Self-Study: Reading a Nanobody Interface on a Clostridium Mov34/MPN/PAD-1 Family Protein

The target is a Mov34/MPN/PAD-1 family protein from Clostridium, and the binder is a nanobody of 121 residues. Structures and binding outcomes alike are computed from modeled complexes, not measured. Residues are numbered sequentially along each chain shown.

Target sequence: MSITIDLENKKIKIEDSVINLMNSYKQVHEEDCEAGGILIGRENIDTGNVIIEYATEPCKKDKRERNYFHRKDKKHIEVYNNLYKKHNSIYAYIGEWHTHPEDYPTYSYIDINNWRRITRINSDKKKIYYHVIVGNKDLRIWEYNVKQIKRVY

Starting nanobody: QVQLQESGGGLEQPGGSLRLSCATSGVTGFLLRTGWYRQAPGKQRELVATFTYRGNTDYADFVEGRFTISRDNAKNTVYLQMNGLRPEDTAVYYCHADIYQPRTNEKEDYWGQGTQVTVSS

This is the structural model for those sequences.
């Protein structure tokens, strides 16, 4: 089941394959570690409409703990670069996702610091990034640009 | 009811080639990925290659471009083309499917019976 979010002047869609992938990493068992990756999709620069079509998965060099995920493996960016080249440069880096072990997730100070780091690597400081946190009973989505965090789902 | 049927193993000389096949049936959930693992005597089972739902491939470092994973969606079959075979490739090769069940929120791992690949002069 895809998610469609109607915002003031734009729409955000997450394809069902992306939602199923992220939900497959829910920390339903006590020993399950946090998982995460990057979100890749298409963005209409004029309207701000976004379609999230791909999520990368945890890779071997990532650090994964019960309450912590740190994306360290170069394969996440390699997947993006390959999709970008293969599809005539239509794909963009949209944001990131990760899981939390609680039912109803909210961002932590660590999450904010990671989101801030992501925005620093982009020259367009008005660029909005999308951040998904997957809890065991709820999935929540925030927009982030430099100084604004807004829950949109 | 998920079944994985492997074929194509056998005996080959160093430098030779084999093509492994894995037919899948009975999938009712979301098929996250399919792929190949191998296990040599006295060693742990290790990843060889995977094919994600969106068609991305991933290979273990030891493959070094010698193996190619592919899929025929019409036949629900995943292939592993193995070229440049070496004695260290000798192992039982297992087909694997990783399935997510949205209704139960569970991941399920399914394995084939294994097919023996032996590389010897």
């Amino acid at each position: 089941m895809s998610i469609t979010i109607d915002l003031e002047n734009k729409k955000i869609k997450i394809e069902d394959s992306v939602i199923n992938l992220m939900n497959s990493y829910k920390q339903v068992h006590e020993e399950d570690c946090e998982a995460g990756g990057i979100l890749i999709g298409r963005e209409n620069i004029d309207t701000g409409n976004v379609i999230i079509e791909y999520a990368t998965e945890p890779c071997k060099k990532d650090k994964r703990e019960r309450n912590y995920f740190h994306r360290k493996d170069k394969k996440h960016i390699e997947v993006y670069n390959n999709l970008y080249k293969k599809h005539n440069s239509i794909y963009a880096y949209i944001g990131e996702w990760h899981t939390h072990p609680e039912d109803y997730p909210t961002y932590s100070y660590i999450d904010i610091n990671n989101w801030r780091r992501i925005t620093r690597i982009n020259s367009d400081k008005k660029k909005i990034y999308y951040h998904v946190i997957v809890g065991n009973k709820d999935l929540r989505i925030w927009e982030y640009n430099v100084k604004q965090i807004k829950r949109v789902y | 009811q998920v079944q994985l049927q492997e074929s194509g193993g056998g005996l080959e000389q160093p430098g030779g080639s084999l093509r492994l096949s894995c037919a899948t049936s009975g999938v009712t959930g979301f098929l996250l990925r399919t792929g190949w693992y191998r296990q040599a005597p006295g060693k742990q089972r290790e990843l060889v290659a995977t094919f994600t739902y969106r068609g991305n491939t991933d290979y273990a470092d030891f493959v070094e471009g010698r193996f190619t994973i592919s899929r025929d969606n019409a036949k629900n079959t995943v292939y592993l083309q193995m070229n440049g075979l070496r004695p260290e490739d000798t192992a039982v090769y297992y087909c694997h499917a990783d399935i997510y069940q949205p209704r139960t929120n569970e991941k399920e791992d399914y394995w084939g019976q294994g097919t023996q690949v032996t590389v010897s002069s």

In the starting model, all three binder loops touch the target. From CDR1, F30 rests on target S17 and N20, L32 on L21 and S24, and R33 forms a salt bridge with E57. From CDR2, Y53 meets S17, R54 pairs with E15 and lies against Y54, N56 hydrogen-bonds to Y54, and D58 pairs with K75. From CDR3, Y100 covers N20, N23 and S24, while K107 lies against S24. For each variant, guess the outcome before reading the result. The starting design is the first incumbent.

1. What happens when T52->S in CDR2 is combined with Y100->G and P102->A in CDR3?
Result: The variant is predicted to bind more weakly, so the incumbent stays. Y100 had covered target N20, N23 and S24, while T52 and P102 made only slight contact with Y54 and N20. Glycine has no side chain to replace the tyrosine's surface, a likely contributor, though the three mutations are not separated.

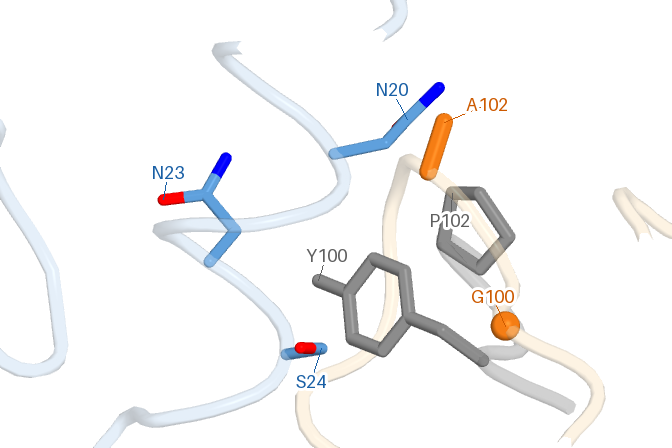
Y100->G and P102->A near target N20, N23 and S24, with the old side chains gray, the new ones orange and the target's residues blue, laid onto the earlier design's pose. Dashes in these pictures mark polar contacts in a single prediction; the description keeps to bonds found in a majority of the models.

2. What is the effect of R33->K in CDR1 plus N56->S in CDR2 plus Y100->R in CDR3?
Result: The calculation disfavors this combination, and the incumbent is kept. The old side chains gave a salt bridge to target E57, a hydrogen bond to Y54 and packing on N20, N23 and S24. The model settles on no reliable new placement. Losing the aromatic ring of Y100 may matter, but any of the three could be responsible.

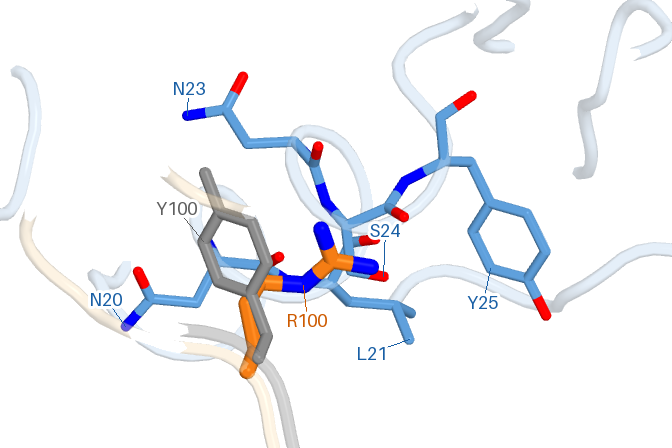
Y100->R near target N20, L21, N23, S24 and Y25, laid onto the earlier design's pose.

3. How does the design respond to R33->K in CDR1 with T52->I in CDR2?
Result: Together these mutations are predicted to be harmful, and neither is carried forward. R33 had paired with target E57, and T52 only grazed Y54. Lysine keeps the positive charge, so charge alone does not explain the loss; the new contacts cannot be read with confidence, and the pair is not separated.

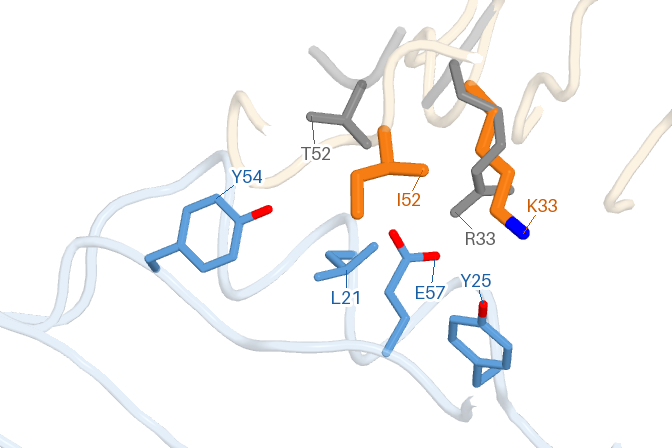
R33->K and T52->I near target L21, Y25, Y54 and E57, laid onto the earlier design's pose.

4. In CDR3, what does K107->H do?
Result: It is predicted to be harmless, with binding about unchanged, and the incumbent remains as it was. K107 had rested on target S24. Histidine's own contacts are not reliably placed here, so they do not show why the exchange is neutral.

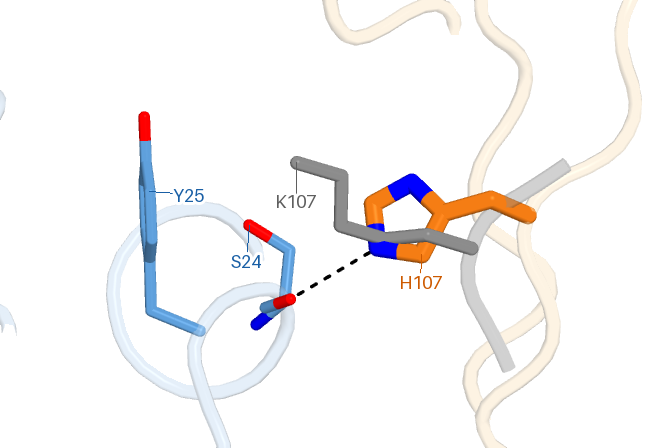
K107->H near target S24 and Y25.

5. What follows from R54->Y plus D58->N, both in CDR2, and Y100->F in CDR3?
Result: This variant is predicted to bind more weakly and is set aside. R54 had paired with target E15 and packed on Y54, D58 had paired with K75, and Y100 had covered N20, N23 and S24. Asparagine lacks the negative charge that suits K75, one plausible cost, but this variant cannot assign the blame.

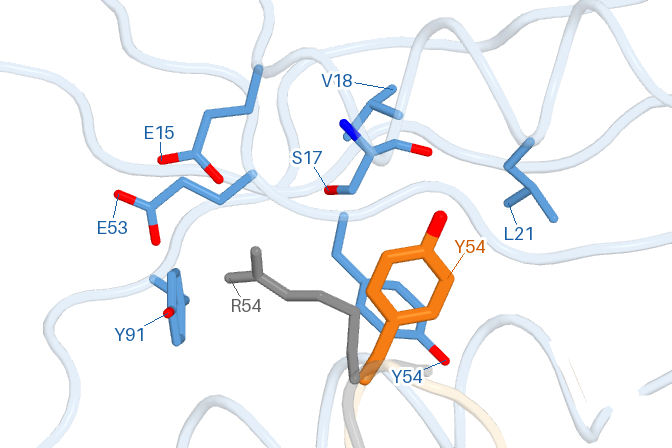
R54->Y near target E15, S17, V18, L21, E53, Y54 and Y91, laid onto the earlier design's pose.

6. What do T52->L in CDR2 and Y100->L plus N105->I in CDR3 do together?
Result: The trio is disfavored by the calculation, leaving the incumbent in place. Y100 was the main contact, on target N20, N23 and S24; T52 and N105 touched their neighbors only lightly. Leucine is greasy but not aromatic, and may be a poorer match for these polar residues, though the other two mutations could share the cost.

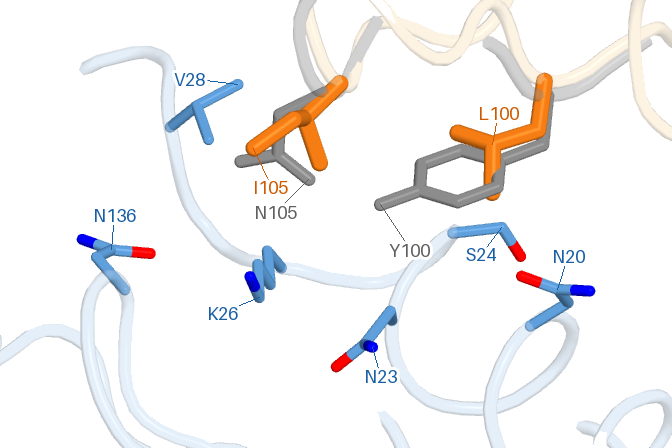
Y100->L and N105->I near target N20, N23, S24, K26, V28 and N136, laid onto the earlier design's pose.

7. Can R54->K in CDR2 be joined by K107->F in CDR3?
Result: The pair is predicted to be harmful and is not kept. R54 had paired with target E15 and packed on Y54, while K107 had rested on S24. Lysine could still carry the charge, whereas phenylalanine brings no polar group to S24; that may contribute, but the two effects are not isolated.

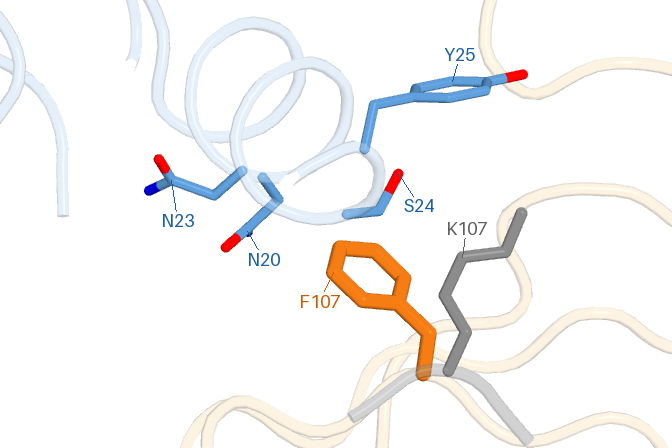
K107->F near target N20, N23, S24 and Y25, laid onto the earlier design's pose.

8. What does R54->Y do as the only mutation, in CDR2?
Result: It is predicted to bind more tightly and becomes the new incumbent. The salt bridge with target E15 disappears, but Y54 of the binder hydrogen-bonds to S17 and packs on S17 and the target's own Y54. An aromatic side chain with a polar group plausibly suits this mixed surface better. The weaker result when this mutation came with D58->N and Y100->F therefore probably owes something to those partners.

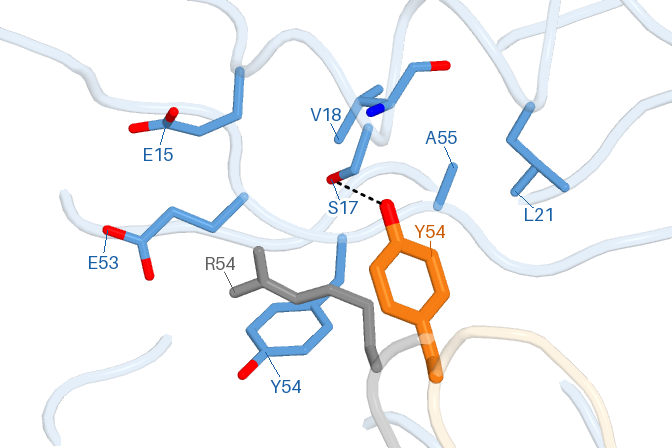
R54->Y near target E15, S17, V18, L21, E53, Y54 and A55.

9. With Y54 now in the binder, what does K107->H in CDR3 do?
Result: The calculation favors it, and the updated design becomes the incumbent. K107 had only brushed target S24; H107 packs on S24 and hydrogen-bonds to its backbone. Binder Y59 also gains a backbone hydrogen bond to K60, while L32 loses its packing on L21. Histidine's polar ring offers a likely reason, and the earlier neutral result suggests that the benefit depends on context.

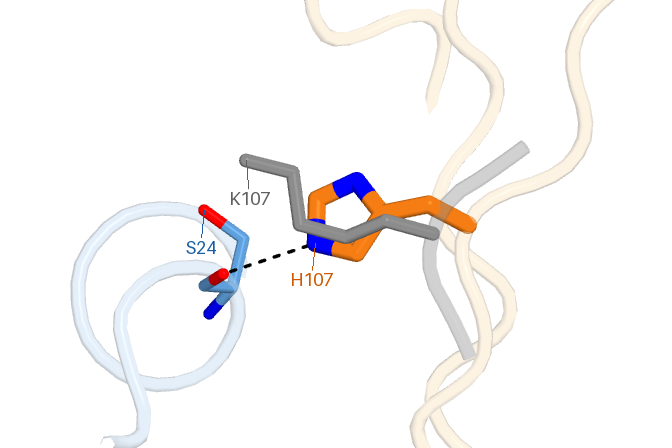
K107->H near target S24.

10. What comes of Y54->H, N56->T and D58->E, all in CDR2?
Result: The variant is predicted to bind far more weakly, so the incumbent stands. Binder Y54 had hydrogen-bonded to target S17 and the backbone of V18, while packing on S17, L21 and Y54. D58 had paired with K60, and N56 barely reached V79. Glutamate keeps the acid's charge, so charge loss is not the explanation there; the new arrangement is too uncertain to say more.

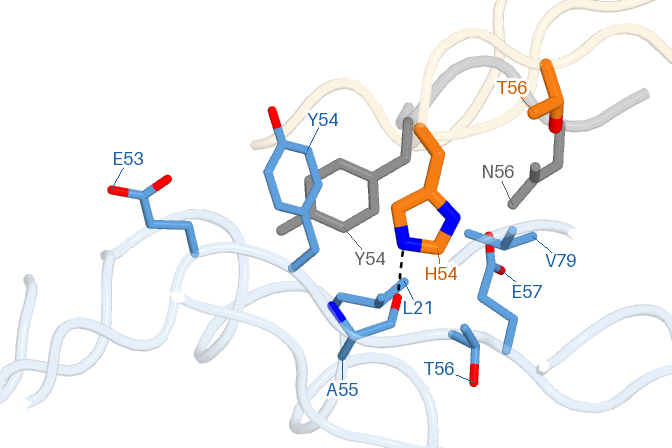
Y54->H and N56->T near target L21, E53, Y54, A55, T56, E57 and V79.

11. Taken singly, how does Y54->H in CDR2 fare?
Result: It is predicted to be strongly harmful, and Y54 is retained. Tyrosine's hydrogen bonds to target S17 and the V18 backbone are lost, as is its packing on S17 and L21; H54 keeps only packing on Y54. The smaller ring probably covers less of this patch in the present setting.

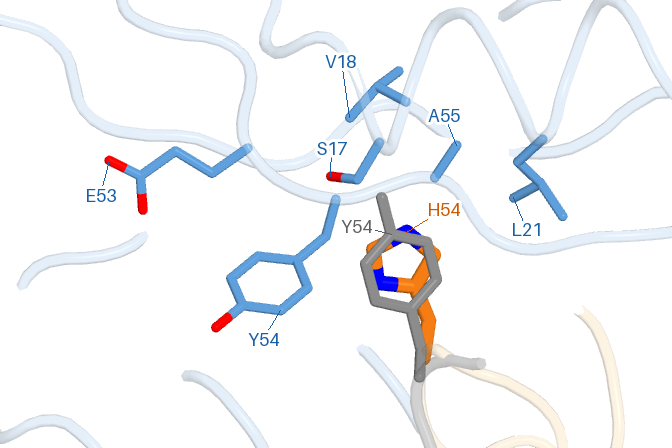
Y54->H near target S17, V18, L21, E53, Y54 and A55.

12. What does R33->V do in CDR1?
Result: A large loss of binding is predicted, and the mutation is rejected. R33 had made a salt bridge with target E57 and a hydrogen bond to Y25; V33 holds no steady contact. Binder T52 gains a hydrogen bond to E57 and Y54 packs on A55, yet these do not make up the difference. Valine's lack of charge is the likely problem beside an acidic residue.

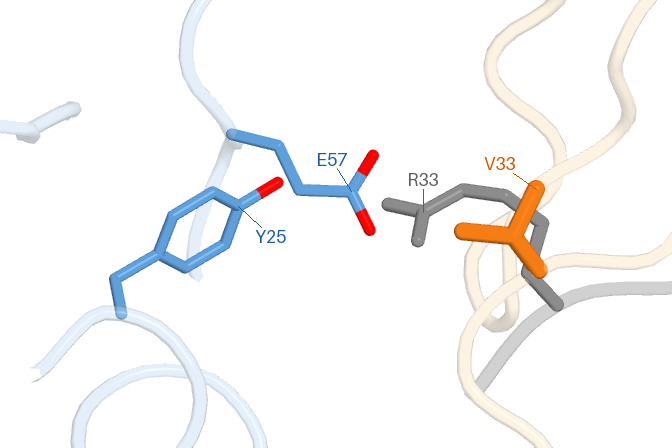
R33->V near target Y25 and E57.

13. In CDR3, what happens with H107->Y?
Result: Tyrosine is strongly disfavored by the calculation, so H107 stays. The histidine had packed on target S24 and hydrogen-bonded to its backbone. Tyrosine is also aromatic and polar, so those traits alone are not enough; its greater size may be a poor fit, but no dependable new contacts confirm this.

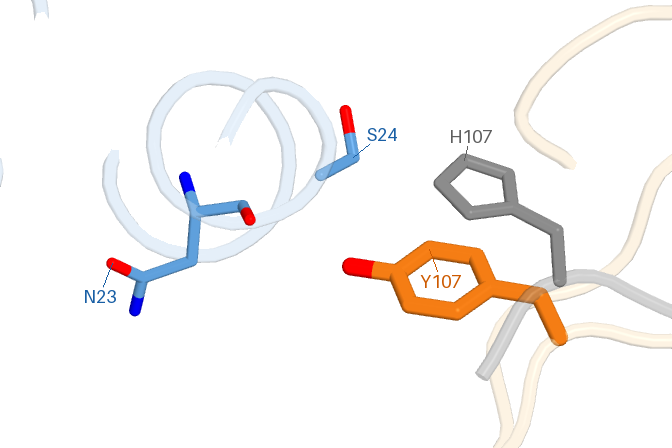
H107->Y near target N23 and S24, laid onto the earlier design's pose.

14. What is the combined effect of Y59->S in CDR2 and Y100->H in CDR3?
Result: Binding is predicted to be far weaker, and both mutations are dropped. Y59 had made a backbone hydrogen bond to target K60. Y100 had hydrogen-bonded to the N23 backbone and packed on N23 and S24. Both replacements are smaller, which may cost contact surface, but the pair leaves their shares unknown.

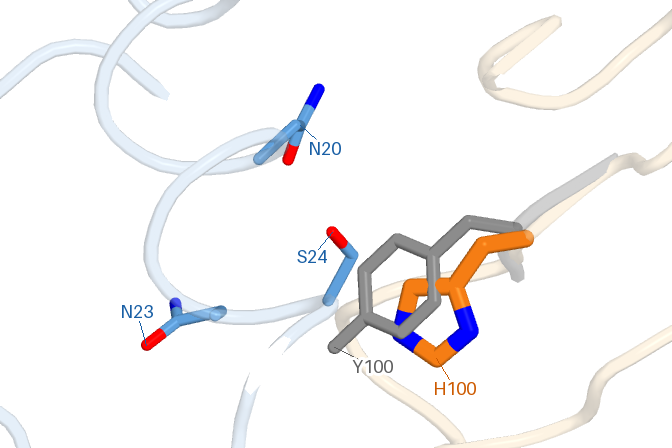
Y100->H near target N20, N23 and S24, laid onto the earlier design's pose.

15. What do T52->G, N56->T and Y59->E do together in CDR2?
Result: The trio is predicted to be helpful and becomes part of the incumbent. E59 keeps the backbone hydrogen bond to target K60 and adds a salt bridge with K75, a natural match of opposite charges. G52 gives up packing on E57, while T56 lightly touches E57, C59 and V79. Elsewhere, binder Y54 reaches A55 and P102 packs on N20. Credit cannot be divided among the three.

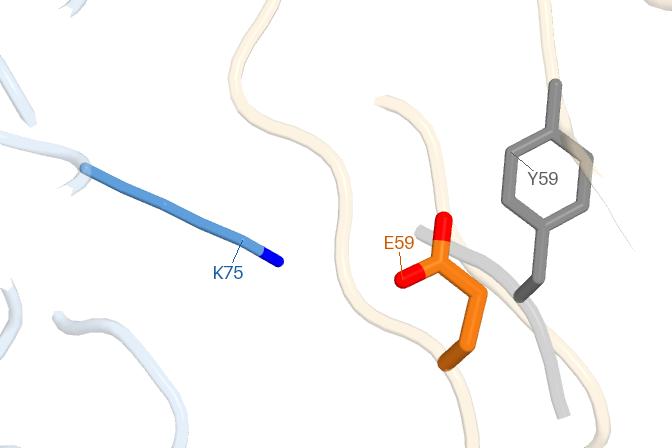
Y59->E near target K75.

16. In this altered loop, what do Y54->H and D58->E in CDR2 do?
Result: The pair is predicted to bind more tightly, making this variant the incumbent. H54 keeps its hydrogen bond to target S17 and packs on S17, V18, L21 and Y54, with another hydrogen bond to the A55 backbone. D58 had paired with K75; E58 instead packs on C59 and K60 and bonds to the K60 backbone, despite lying near the like-charged D73. T56 also gains contact with E57. The changed surroundings may explain why histidine now fits, though D58->E arrived with it.

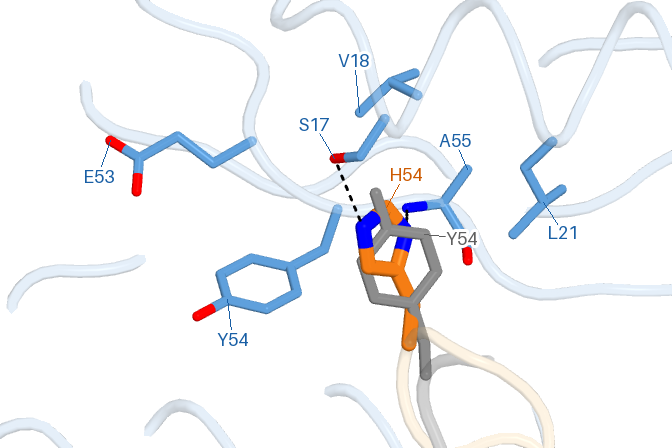
Y54->H near target S17, V18, L21, E53, Y54 and A55.

17. What if F30->I in CDR1 joins G52->T and H54->Y in CDR2?
Result: The combination is predicted to bind far more weakly, and the incumbent is unchanged. I30 keeps packing only on target N20, losing S17 and L21. Y54 loses the hydrogen bonds to S17 and the A55 backbone, and R33 loses its bond to Y25. Position 52 still barely touches E57. The smaller, non-aromatic isoleucine may cover less surface, but the harm is shared among unseparated mutations.

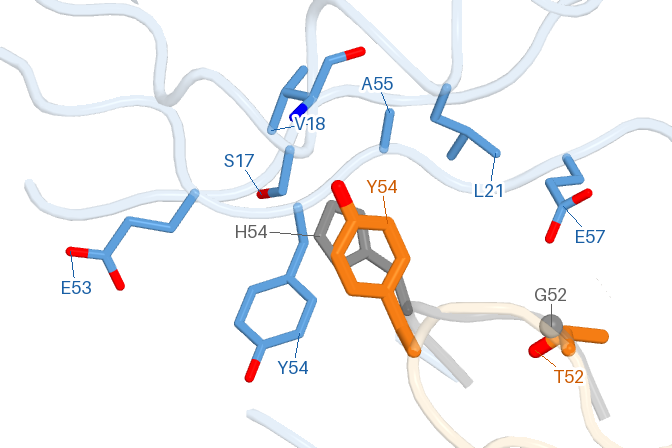
H54->Y and G52->T near target S17, V18, L21, E53, Y54, A55 and E57.

18. What do L32->S in CDR1, Y53->I in CDR2 and P102->R in CDR3 do together?
Result: They are favored by the calculation, and all three are carried forward. R102 gains a salt bridge with target D16, a plausible benefit from opposite charges. In exchange, S32 and I53 touch the target only faintly, giving up packing on L21, S24 and S17; R33 loses its hydrogen bond to Y25, and E58 loses two contacts. The individual contributions remain unknown.

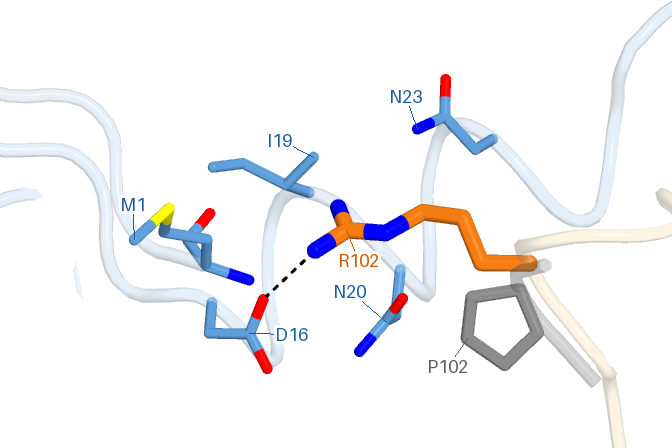
P102->R near target M1, D16, I19, N20 and N23.

The overall best design is this last incumbent, predicted to bind far more tightly than the starting nanobody.

Final nanobody: QVQLQESGGGLEQPGGSLRLSCATSGVTGFLSRTGWYRQAPGKQRELVATFGIHGTTEEADFVEGRFTISRDNAKNTVYLQMNGLRPEDTAVYYCHADIYQRRTNEHEDYWGQGTQVTVSS

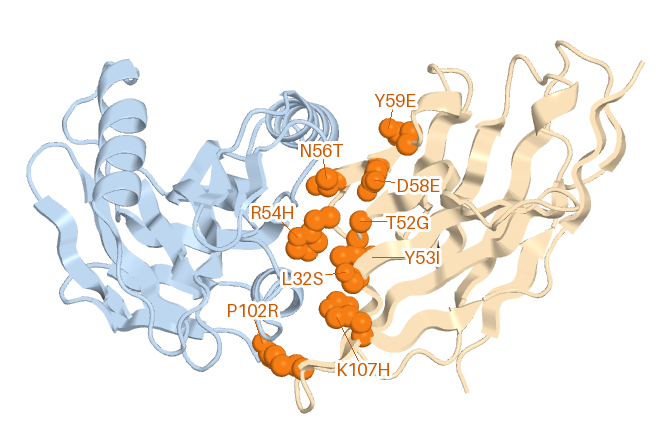
The whole final complex, with the target pale blue, the binder pale orange and the side chains that differ from the start shown as orange spheres.

What does this target want from a binder? The predictions favor a positive side chain at binder position 33, where arginine pairs with target E57; valine is strongly disfavored, and lysine appears only in weaker combinations. Near target K60 and K75, they favor acids: E59 pairs with K75, E58 packs on K60, and framework D61 pairs with K60. At position 102, arginine suits D16, though it was tested only alongside other mutations.

Position 54 needs a polar ring able to reach S17 and the strand around Y54 and A55. Whether tyrosine or histidine is better depends on the rest of CDR2. At position 107, histidine is favored against S24 once position 54 has changed, while tyrosine is not. Y100 and F30 are best kept aromatic: every replacement tried lowered predicted binding, but always in company.

The predictions advise against removing the charge at 33, shrinking Y100, or judging a mutation from one setting. They also caution against counting contacts alone: losing the salt bridge to E15, or the packing from L32 and Y53, did not prevent a better predicted design.